# Binding an oily helical face ringed with charge on a restriction endonuclease

The site poses a mixed chemical problem. Its centre is oily and wants to be buried, but acidic and basic side chains stand around it, so a binder must fill the greasy part without leaving charges badly matched. The target is a restriction endonuclease from the Terrabacteria group, possibly one domain of the full protein; enzymes of this class cut DNA. The binder is a nanobody. All structures and binding outcomes described here were computed, and none was measured.

Target sequence: MSGEEFEEFIAKIFCKMGYIANVTQYSHDFGVDIIAEKDGRKIGIQAKCYANPVSNSAIQEIVAGIKYYDCQKGLVITNNIFTKAAIELAQANSIQLWDRKKLEEKISETFS

Starting nanobody sequence: EVQLVESGGGLVQAGGSLRLSCVASGITSLSPAMAWYRQPPGNERDWVATIFRDLTFYADSVKGRFTVSRDNAKNTLYLQMNSLEPEDTATYYCWDINRDIWGQGTLVTVSS

Here is the predicted structure of the unmutated complex.
């Protein structure tokens, strides 16, 4: 599965949650793949479809990306898990994380 | 006109297995995103599983027992249900998420 296909799937989830969600024109550019907006607030989202755990480098990328896109929140989503270092860095930078289990919970809540 | 038709339901004893099929008619390919839901008697429709291309997601209640799969050549979505329990009794529906089309459902009854 390509990263672009995964990004579209995540954007569709956010649209069903009531967001206006758009994949950024230059995926992987500036560390944000999707911008989701609701009630004037923007979430910068990075969607990682990896065979391996997502490392702290993804967190470094989104911290920069939310500044560039003037987002109020940053979120990294994966079909896998996060490394311990990624979790620690996300906590230190107030970046929200959705691992596979969390994503499954959101699918359940969104499509019922 | 695209229609989804579920089949494979029936009466089965606890511990048994069933395989549900969902066939798309109207000569289209299955959407990348397809799902199974179930509605127990007298209850709301609950999420069971979602397949997005080769990625699969499952409700906690069915993990390890149910497997969603697809055969694109036959335009068919499958749900393999193993180790069935009475609480799995429900009408099972397939859903084409991208097209927002539901099947009419197939009844699964699991007796103790």
């Amino acid at each position: 599965m390509s990263g672009e296909e995964f990004e579209e799937f995540i954007a569709k989830i956010f649209c069903k949650m009531g967001y206006i969600a758009n994949v950024t024109q230059y995926s992987h550019d500036f560390g944000v793949d999707i911008i989701a907006e609701k009630d004037g607030r923007k979430i910068g989202i990075q969607a990682k479809c990896y065979a391996n755990p997502v490392s702290n480098s993804a967190i470094q990328e989104i911290v920069a990306g939310i500044k560039y896109y003037d987002c109020q929140k940053g979120l990294v989503i994966t079909n896998n898990i996060f490394t311990k270092a990624a979790i620690e860095l996300a906590q230190a930078n107030s970046i929200q994380l959705w691992d596979r289990k969390k994503l499954e919970e959101k699918i359940s809540e969104t499509f019922s | 006109e695209v229609q989804l038709v579920e089949s494979g339901g029936g009466l089965v004893q606890a511990g048994g297995s069933l395989r549900l099929s969902c066939v798309a008619s109207g000569i289209t390919s299955l959407s990348p995103a397809m799902a199974w839901y179930r509605q127990p008697p007298g209850n709301e429709r609950d999420w069971v599983a979602t397949i997005f291309r080769d990625l699969t997601f499952y409700a906690d209640s069915v993990k390890g027992r149910f497997t969603v799969s697809r055969d694109n050549a036959k335009n068919t979505l499958y749900l393999q249900m193993n180790s069935l329990e009475p609480e799995d009794t429900a009408t099972y529906y397939c859903w084409d998420i991208n097209r927002d089309i539901w099947g009419q459902g197939t009844l699964v009854t699991v007796s103790s």

Numbering runs sequentially along each chain, so nanobody positions may differ from standard antibody schemes.

On the target, M1, F6, F9, I107 and F111 supply most of the oily surface. E5, E8 and E104 add negative charge, K12 and R100 positive charge. In the starting model, the binder's CDR2 did most of the work: F52 lay against M1, E5, F6 and F9, R53 formed a salt bridge with E5, and F57 covered R100, L103, E104 and I107. Framework residues Y37 and W47 and CDR3 residue W95 covered the F111 end. Each candidate below was compared with the best design so far, and only a predicted improvement was carried forward.

## The CDR2 rim and the CDR3 tip

The first candidate carried L55S. In CDR2, the binder's L55 rested against M1, F6 and N79 of the target. Toward the target, the variant was predicted to be the weaker binder, so L55 stayed. The model could not place S55 dependably. A likely reason is that serine, small and polar, gives an oily neighbourhood little to hold.

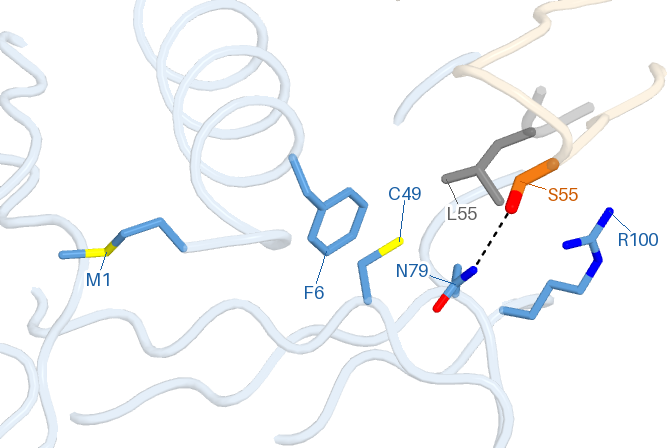
L55S in CDR2, near target residues M1, F6, C49, N79 and R100, with the old side chain in gray, the new one in orange and the target in blue. Each close-up shows one of several predicted models, with close polar atoms joined by dashes; a bond that most other predictions lack is treated as absent in the text.

Next came I97E, at the tip of CDR3, where the binder's I97 only grazed the target's K12. The bond with the target was predicted to be about as strong as in the best design so far, and the swap was not kept. E97 sat lightly near F9 instead of pairing with K12, which may be why the added negative charge brought no benefit.

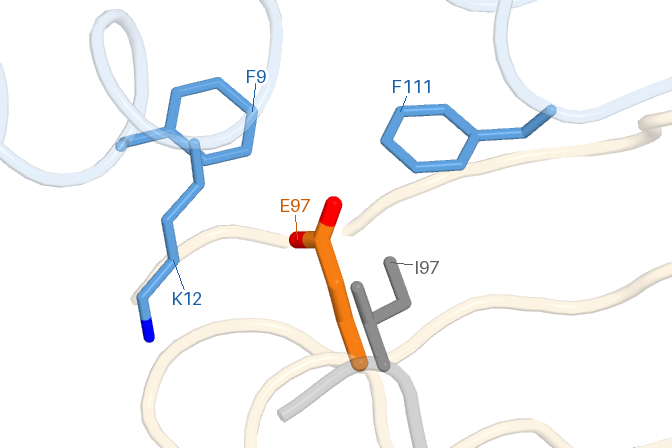
I97E in CDR3, beside target residues F9, K12 and F111.

One candidate paired D54N with L55F. D54 made only slight contact with M1, while L55 held its place against M1, F6 and N79. Predicted outcome: loss of affinity, and neither swap was kept. Neither new side chain had a reliable position, so the contacts cannot say which change did the harm.

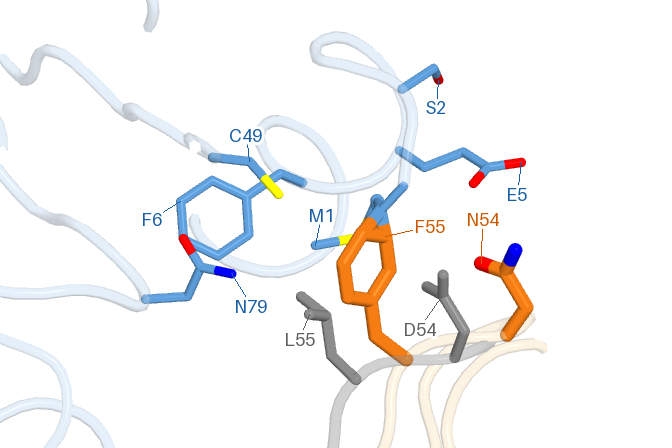
D54N and L55F in CDR2, near target residues M1, E5, F6, C49 and N79.

N98D was tried alone. N98, in CDR3, lightly touched K12. This variant was predicted to bind the target less well than the best design so far, which remained unchanged. An acid near a lysine might have been expected to help, but D98 had no dependable placement, and the contacts leave the result unexplained.

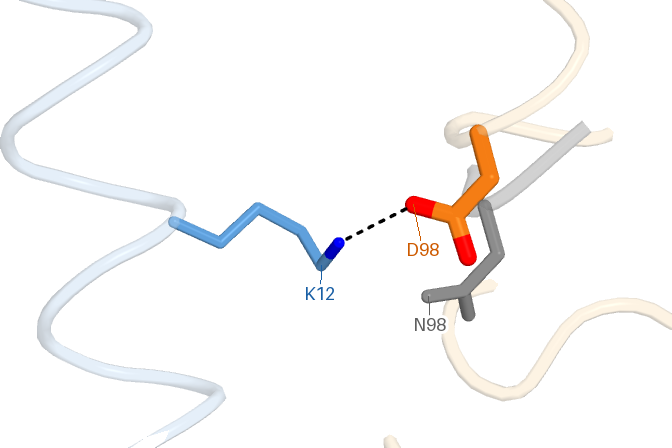
N98D in CDR3, next to the target's K12.

Three swaps then came together: L55S, F57I and I97E. The old L55 touched M1, F6 and N79, F57 covered R100, L103, E104 and I107, and I97 brushed K12. The predicted bond was weaker than in the best design so far, and all three were dropped. None of the new residues was confidently placed. L55S had also been predicted to weaken binding alone, but the share due to F57I remained open.

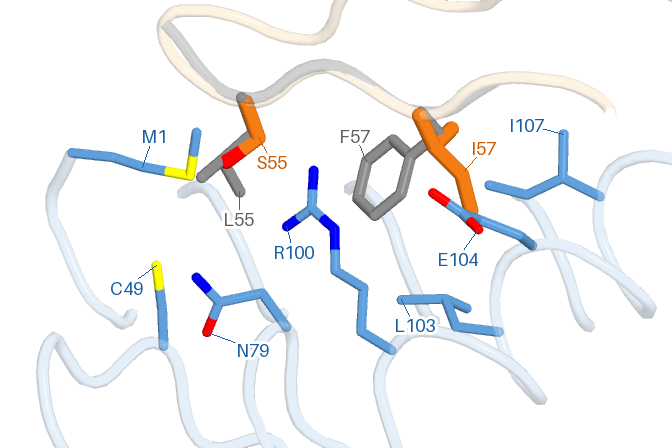
F57I and L55S laid onto the earlier design's pose, near target residues M1, N79, R100, E104 and I107.

L55K and F57L altered the same two CDR2 positions, replacing the leucine that met M1, F6 and N79 and the phenylalanine that lay over R100, L103, E104 and I107. Predicted outcome: loss of affinity; the design stayed as it was. The model gave no trustworthy position for either residue. Lysine's charge may fit poorly where L55 had met M1 and F6, but the pair was not separated.

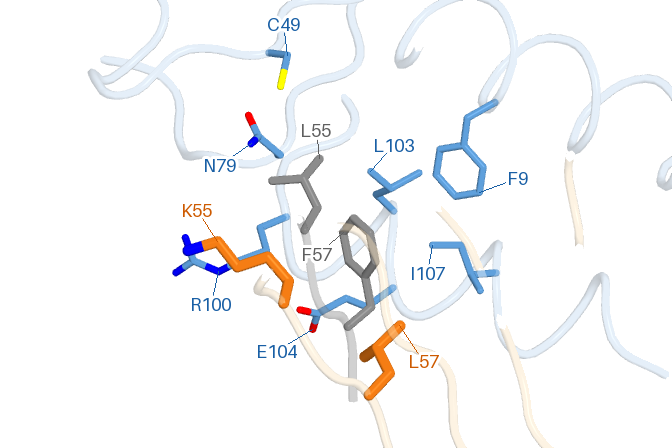
L55K and F57L in CDR2, near target residues C49, N79, R100, E104 and I107.

F52W and L55F enlarged two neighbouring CDR2 side chains. F52 had been set against M1, E5, F6 and F9, and L55 against M1, F6 and N79. Toward the target, this variant was the weaker binder by prediction, and it was not adopted. With no reliable pose, the most that can be inferred is that the added bulk was hard to accommodate.

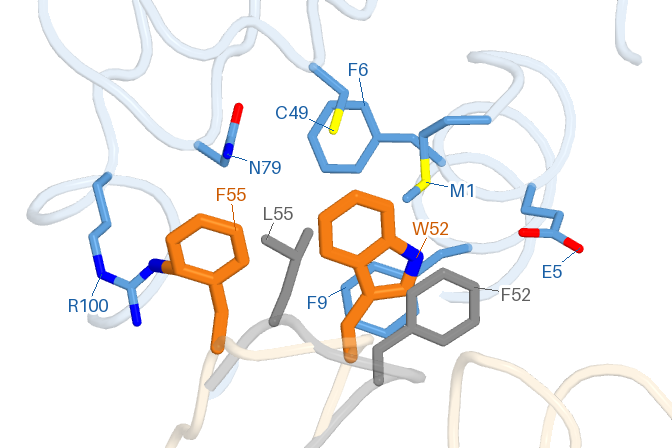
F52W and L55F in CDR2, near target residues M1, E5, F6, F9 and C49.

The next candidate combined D54R, I97P and N98I. D54 lightly touched M1, and both CDR3 residues did the same to K12. The bond was predicted to be weaker than before, so the old residues stayed. All three replacements lacked a dependable position. Proline stiffens a backbone and may have disturbed the CDR3 tip, though the other two swaps could equally be to blame.

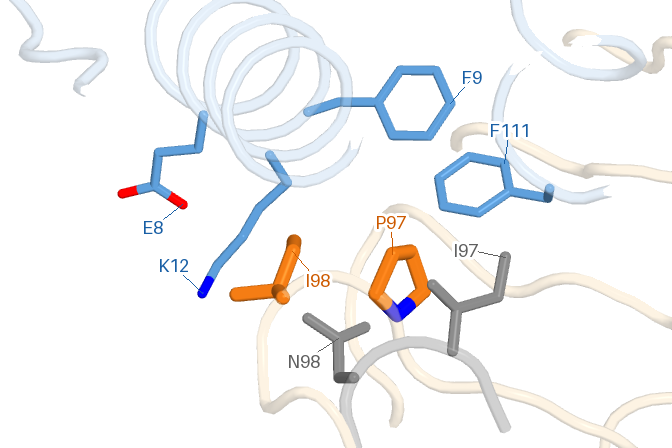
I97P and N98I in CDR3, near target residues E8, F9, K12 and F111.

R53L and I97L came as a pair. R53 met M1 and formed a salt bridge with E5, whereas I97 only skimmed K12. Predicted outcome: loss of affinity, with neither swap retained. The new side chains were not confidently placed. Leucine cannot replace arginine's charge opposite E5, which is a plausible but unisolated cause.

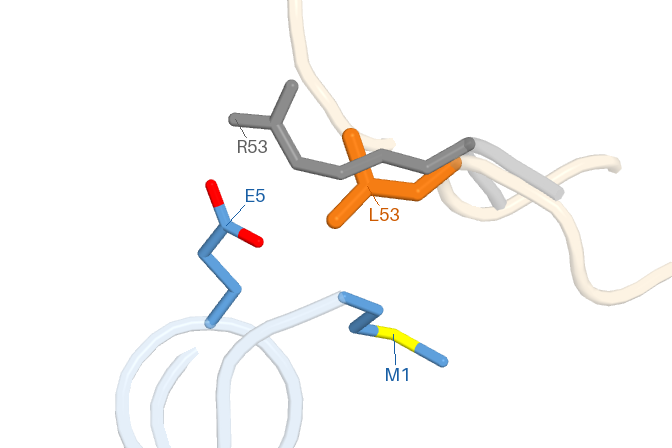
R53L in CDR2, near target residues M1 and E5.

## CDR1 and CDR3 around the first helix

P32A and N98L changed CDR1 and CDR3 together. P32 had no steady contact with the target, and N98 just touched K12. Toward the target, this variant was predicted to be much the stronger binder, and both swaps were carried forward. A32 now met E5, while L98 settled against E8 and F9. Leucine's oily side chain probably suits F9 better than asparagine's polar one, but the pair alone does not divide the credit.

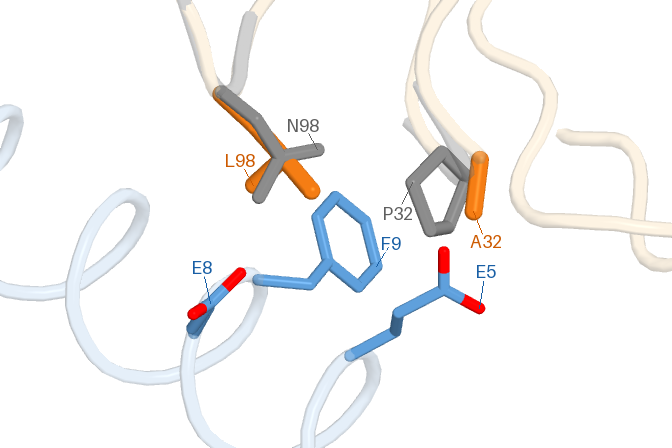
P32A and N98L, with the old binder laid onto the new pose near target residues E5, E8 and F9.

L55F, I97T and D100S followed, built on that design. L55 now touched N79, I97 covered K12 and F111, and D100 lay loosely near K12. The predicted bond was far weaker, and the three were rejected. F55 reached C49 as well as N79, and S100 gained a hydrogen bond to K12, but T97 kept only F111. The loss of oily surface at 97 may have contributed; the new contacts did not make up for the combined change.

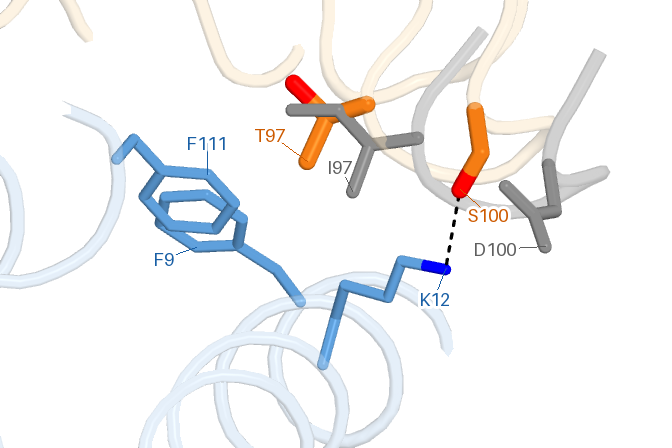
I97T and D100S in CDR3, near target residues F9, K12 and F111.

F52I and D100P were then introduced together. F52 packed against E5, F6 and F9, and D100 made slight contact with K12. Predicted outcome: a large loss of affinity, so both original residues stayed. Neither replacement had a dependable pose. Losing the negative charge near K12 may have hurt, but F52I was changed too, and the cause is unsettled.

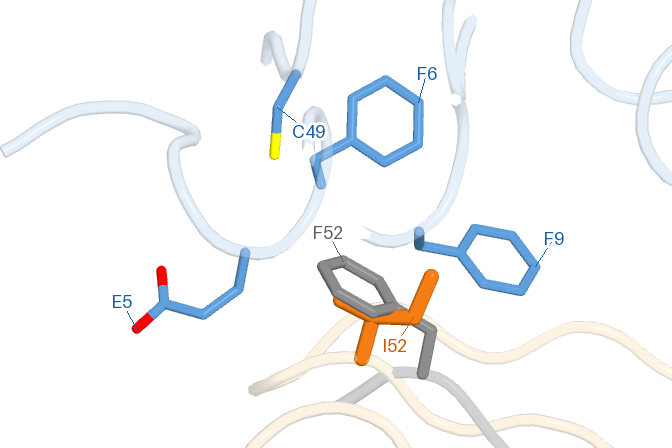
F52I in CDR2, near target residues E5, F6, F9 and C49.

A32P restored the original CDR1 proline while leaving L98 in place. A32 had been in contact with E5. This variant was predicted to be a far weaker binder, and alanine was kept. P32 still touched E5, so that contact does not explain the drop; proline's restricted backbone may suit this loop less well. The result also shows that, in the presence of L98, alanine matters greatly to the prediction.

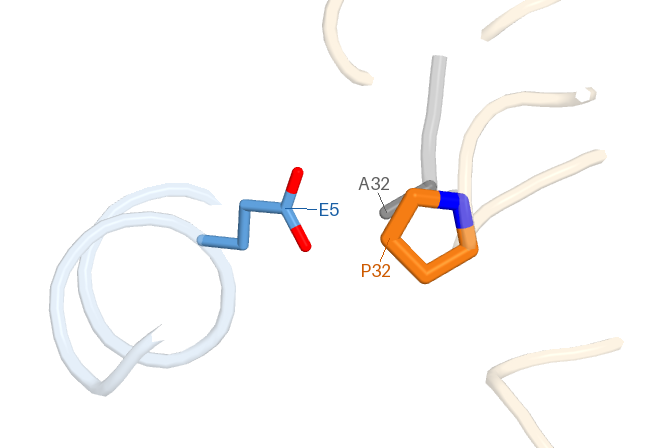
A32P in CDR1, beside the target's E5.

## The E104 and I107 edge

F57I was now tested by itself. F57 lay against E104 and I107. The bond with the target was predicted to be far stronger than in the best design so far, and I57 was carried forward. It touched the same two residues, while A32 gained a backbone hydrogen bond to E5, W47 reached S112 and T50 reached I107. The smaller, still oily side chain may let its surroundings settle more closely.

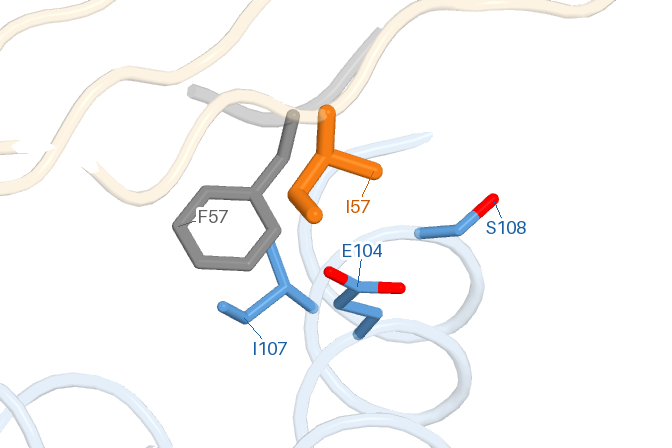
F57I in CDR2, near target residues E104, I107 and S108.

R53M and L55E came next. R53 touched M1 and held its salt bridge with E5, while L55 now covered R100 and E104. Predicted outcome: loss of affinity, and the design was left alone. M53 spread across M1, F6, C49 and N79, but E55 stood near E104, a like charge, and A32 lost its contacts with E5. That repulsion is a reasonable suspect, though R53M was not tested separately.

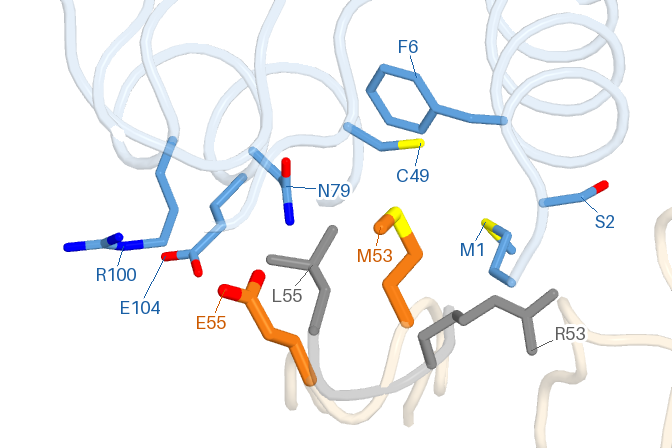
R53M and L55E in CDR2, near target residues M1, F6, C49, R100 and E104.

## The CDR2 centre over M1, F6 and F9

F52L, R53Y and I57V were made together. F52 touched E5, F6 and F9; R53 had M1 and the E5 salt bridge; I57 lay on E104 and I107. Toward the target, the variant was predicted to be the stronger binder, and all three swaps were kept. L52 held F6 and F9, V57 added S108, and Y53 met M1, F6 and C49, with side-chain hydrogen bonds to the backbone of S2 and F6. Tyrosine, both aromatic and polar, may have offset the lost salt bridge, but no single swap can claim the gain.

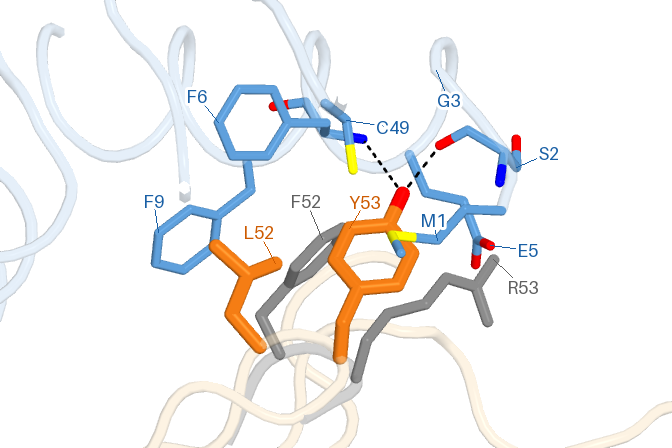
F52L and R53Y in CDR2, near target residues M1, S2, F6, F9 and C49.

L52W and L98F put larger aromatic side chains in CDR2 and CDR3. L52 covered F6 and F9, and L98 lay among E5, E8, F9 and K12. The predicted bond was far weaker, and both leucines remained. W52 gained M1 and C49, but F98 lost E5 and K12, and A32 lost its contacts with E5. The extra bulk may have disturbed the fit around the first helix.

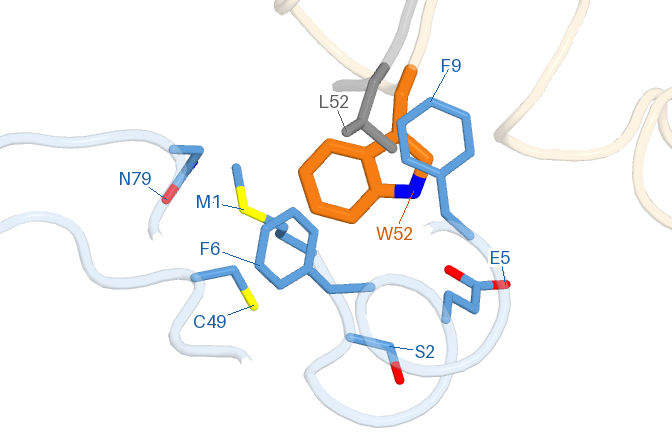
L52W in CDR2, near target residues M1, F6, F9 and C49.

## The resulting interface

The best design overall was the one carrying P32A, F52L, R53Y, F57V and N98L relative to the start. Its predicted affinity was much higher than the starting design's, and its modelled interface was confident.

Final nanobody sequence: EVQLVESGGGLVQAGGSLRLSCVASGITSLSAAMAWYRQPPGNERDWVATILYDLTVYADSVKGRFTVSRDNAKNTLYLQMNSLEPEDTATYYCWDILRDIWGQGTLVTVSS

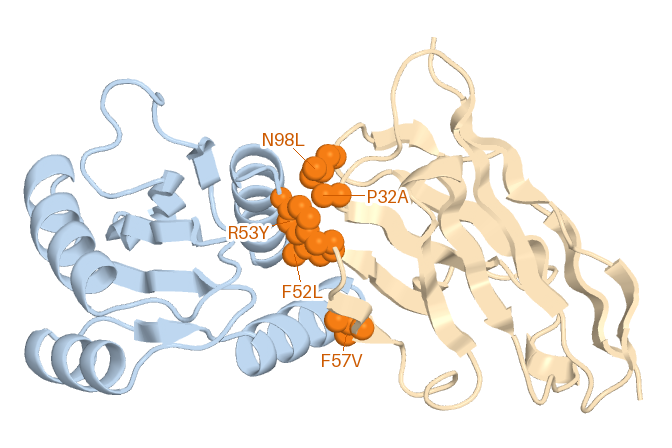
The whole final complex, with the target in pale blue, the binder in pale orange and the side chains that differ from the start as orange spheres.

## What this target wants from a binder

The predictions favor a binder that covers F6, F9, I107 and F111 with oily side chains of moderate size. Position 98 did best as leucine, beside F9 and the neighbouring E5, E8 and K12, although its gain arrived with P32A. Position 52 worked as phenylalanine and then as leucine; tryptophan appeared only in losing combinations. At 57, isoleucine gave a large predicted gain by itself once A32 and L98 were present, and valine was kept as part of a later improvement.

Position 32 favors alanine over proline, the clearest single-residue lesson in CDR1. Position 53 can use arginine's charge against E5, but tyrosine was kept in a better-predicted combination, so the salt bridge does not appear essential. Position 55 favors leucine: serine was predicted to be worse alone, while phenylalanine, lysine and glutamate fared badly only in company. Glutamate there also risks repulsion from E104.

In CDR3, keeping I97 and D100 is the cautious choice. Glutamate at 97 was roughly neutral alone in the starting design, and the other changes at these two positions were never isolated. W47 and W95 were never varied, but they cover the F111 end in the final model. Above all, the predictions advise against adding bulk simply to gain contacts, and against assuming that a charge placed near K12 will pair with it.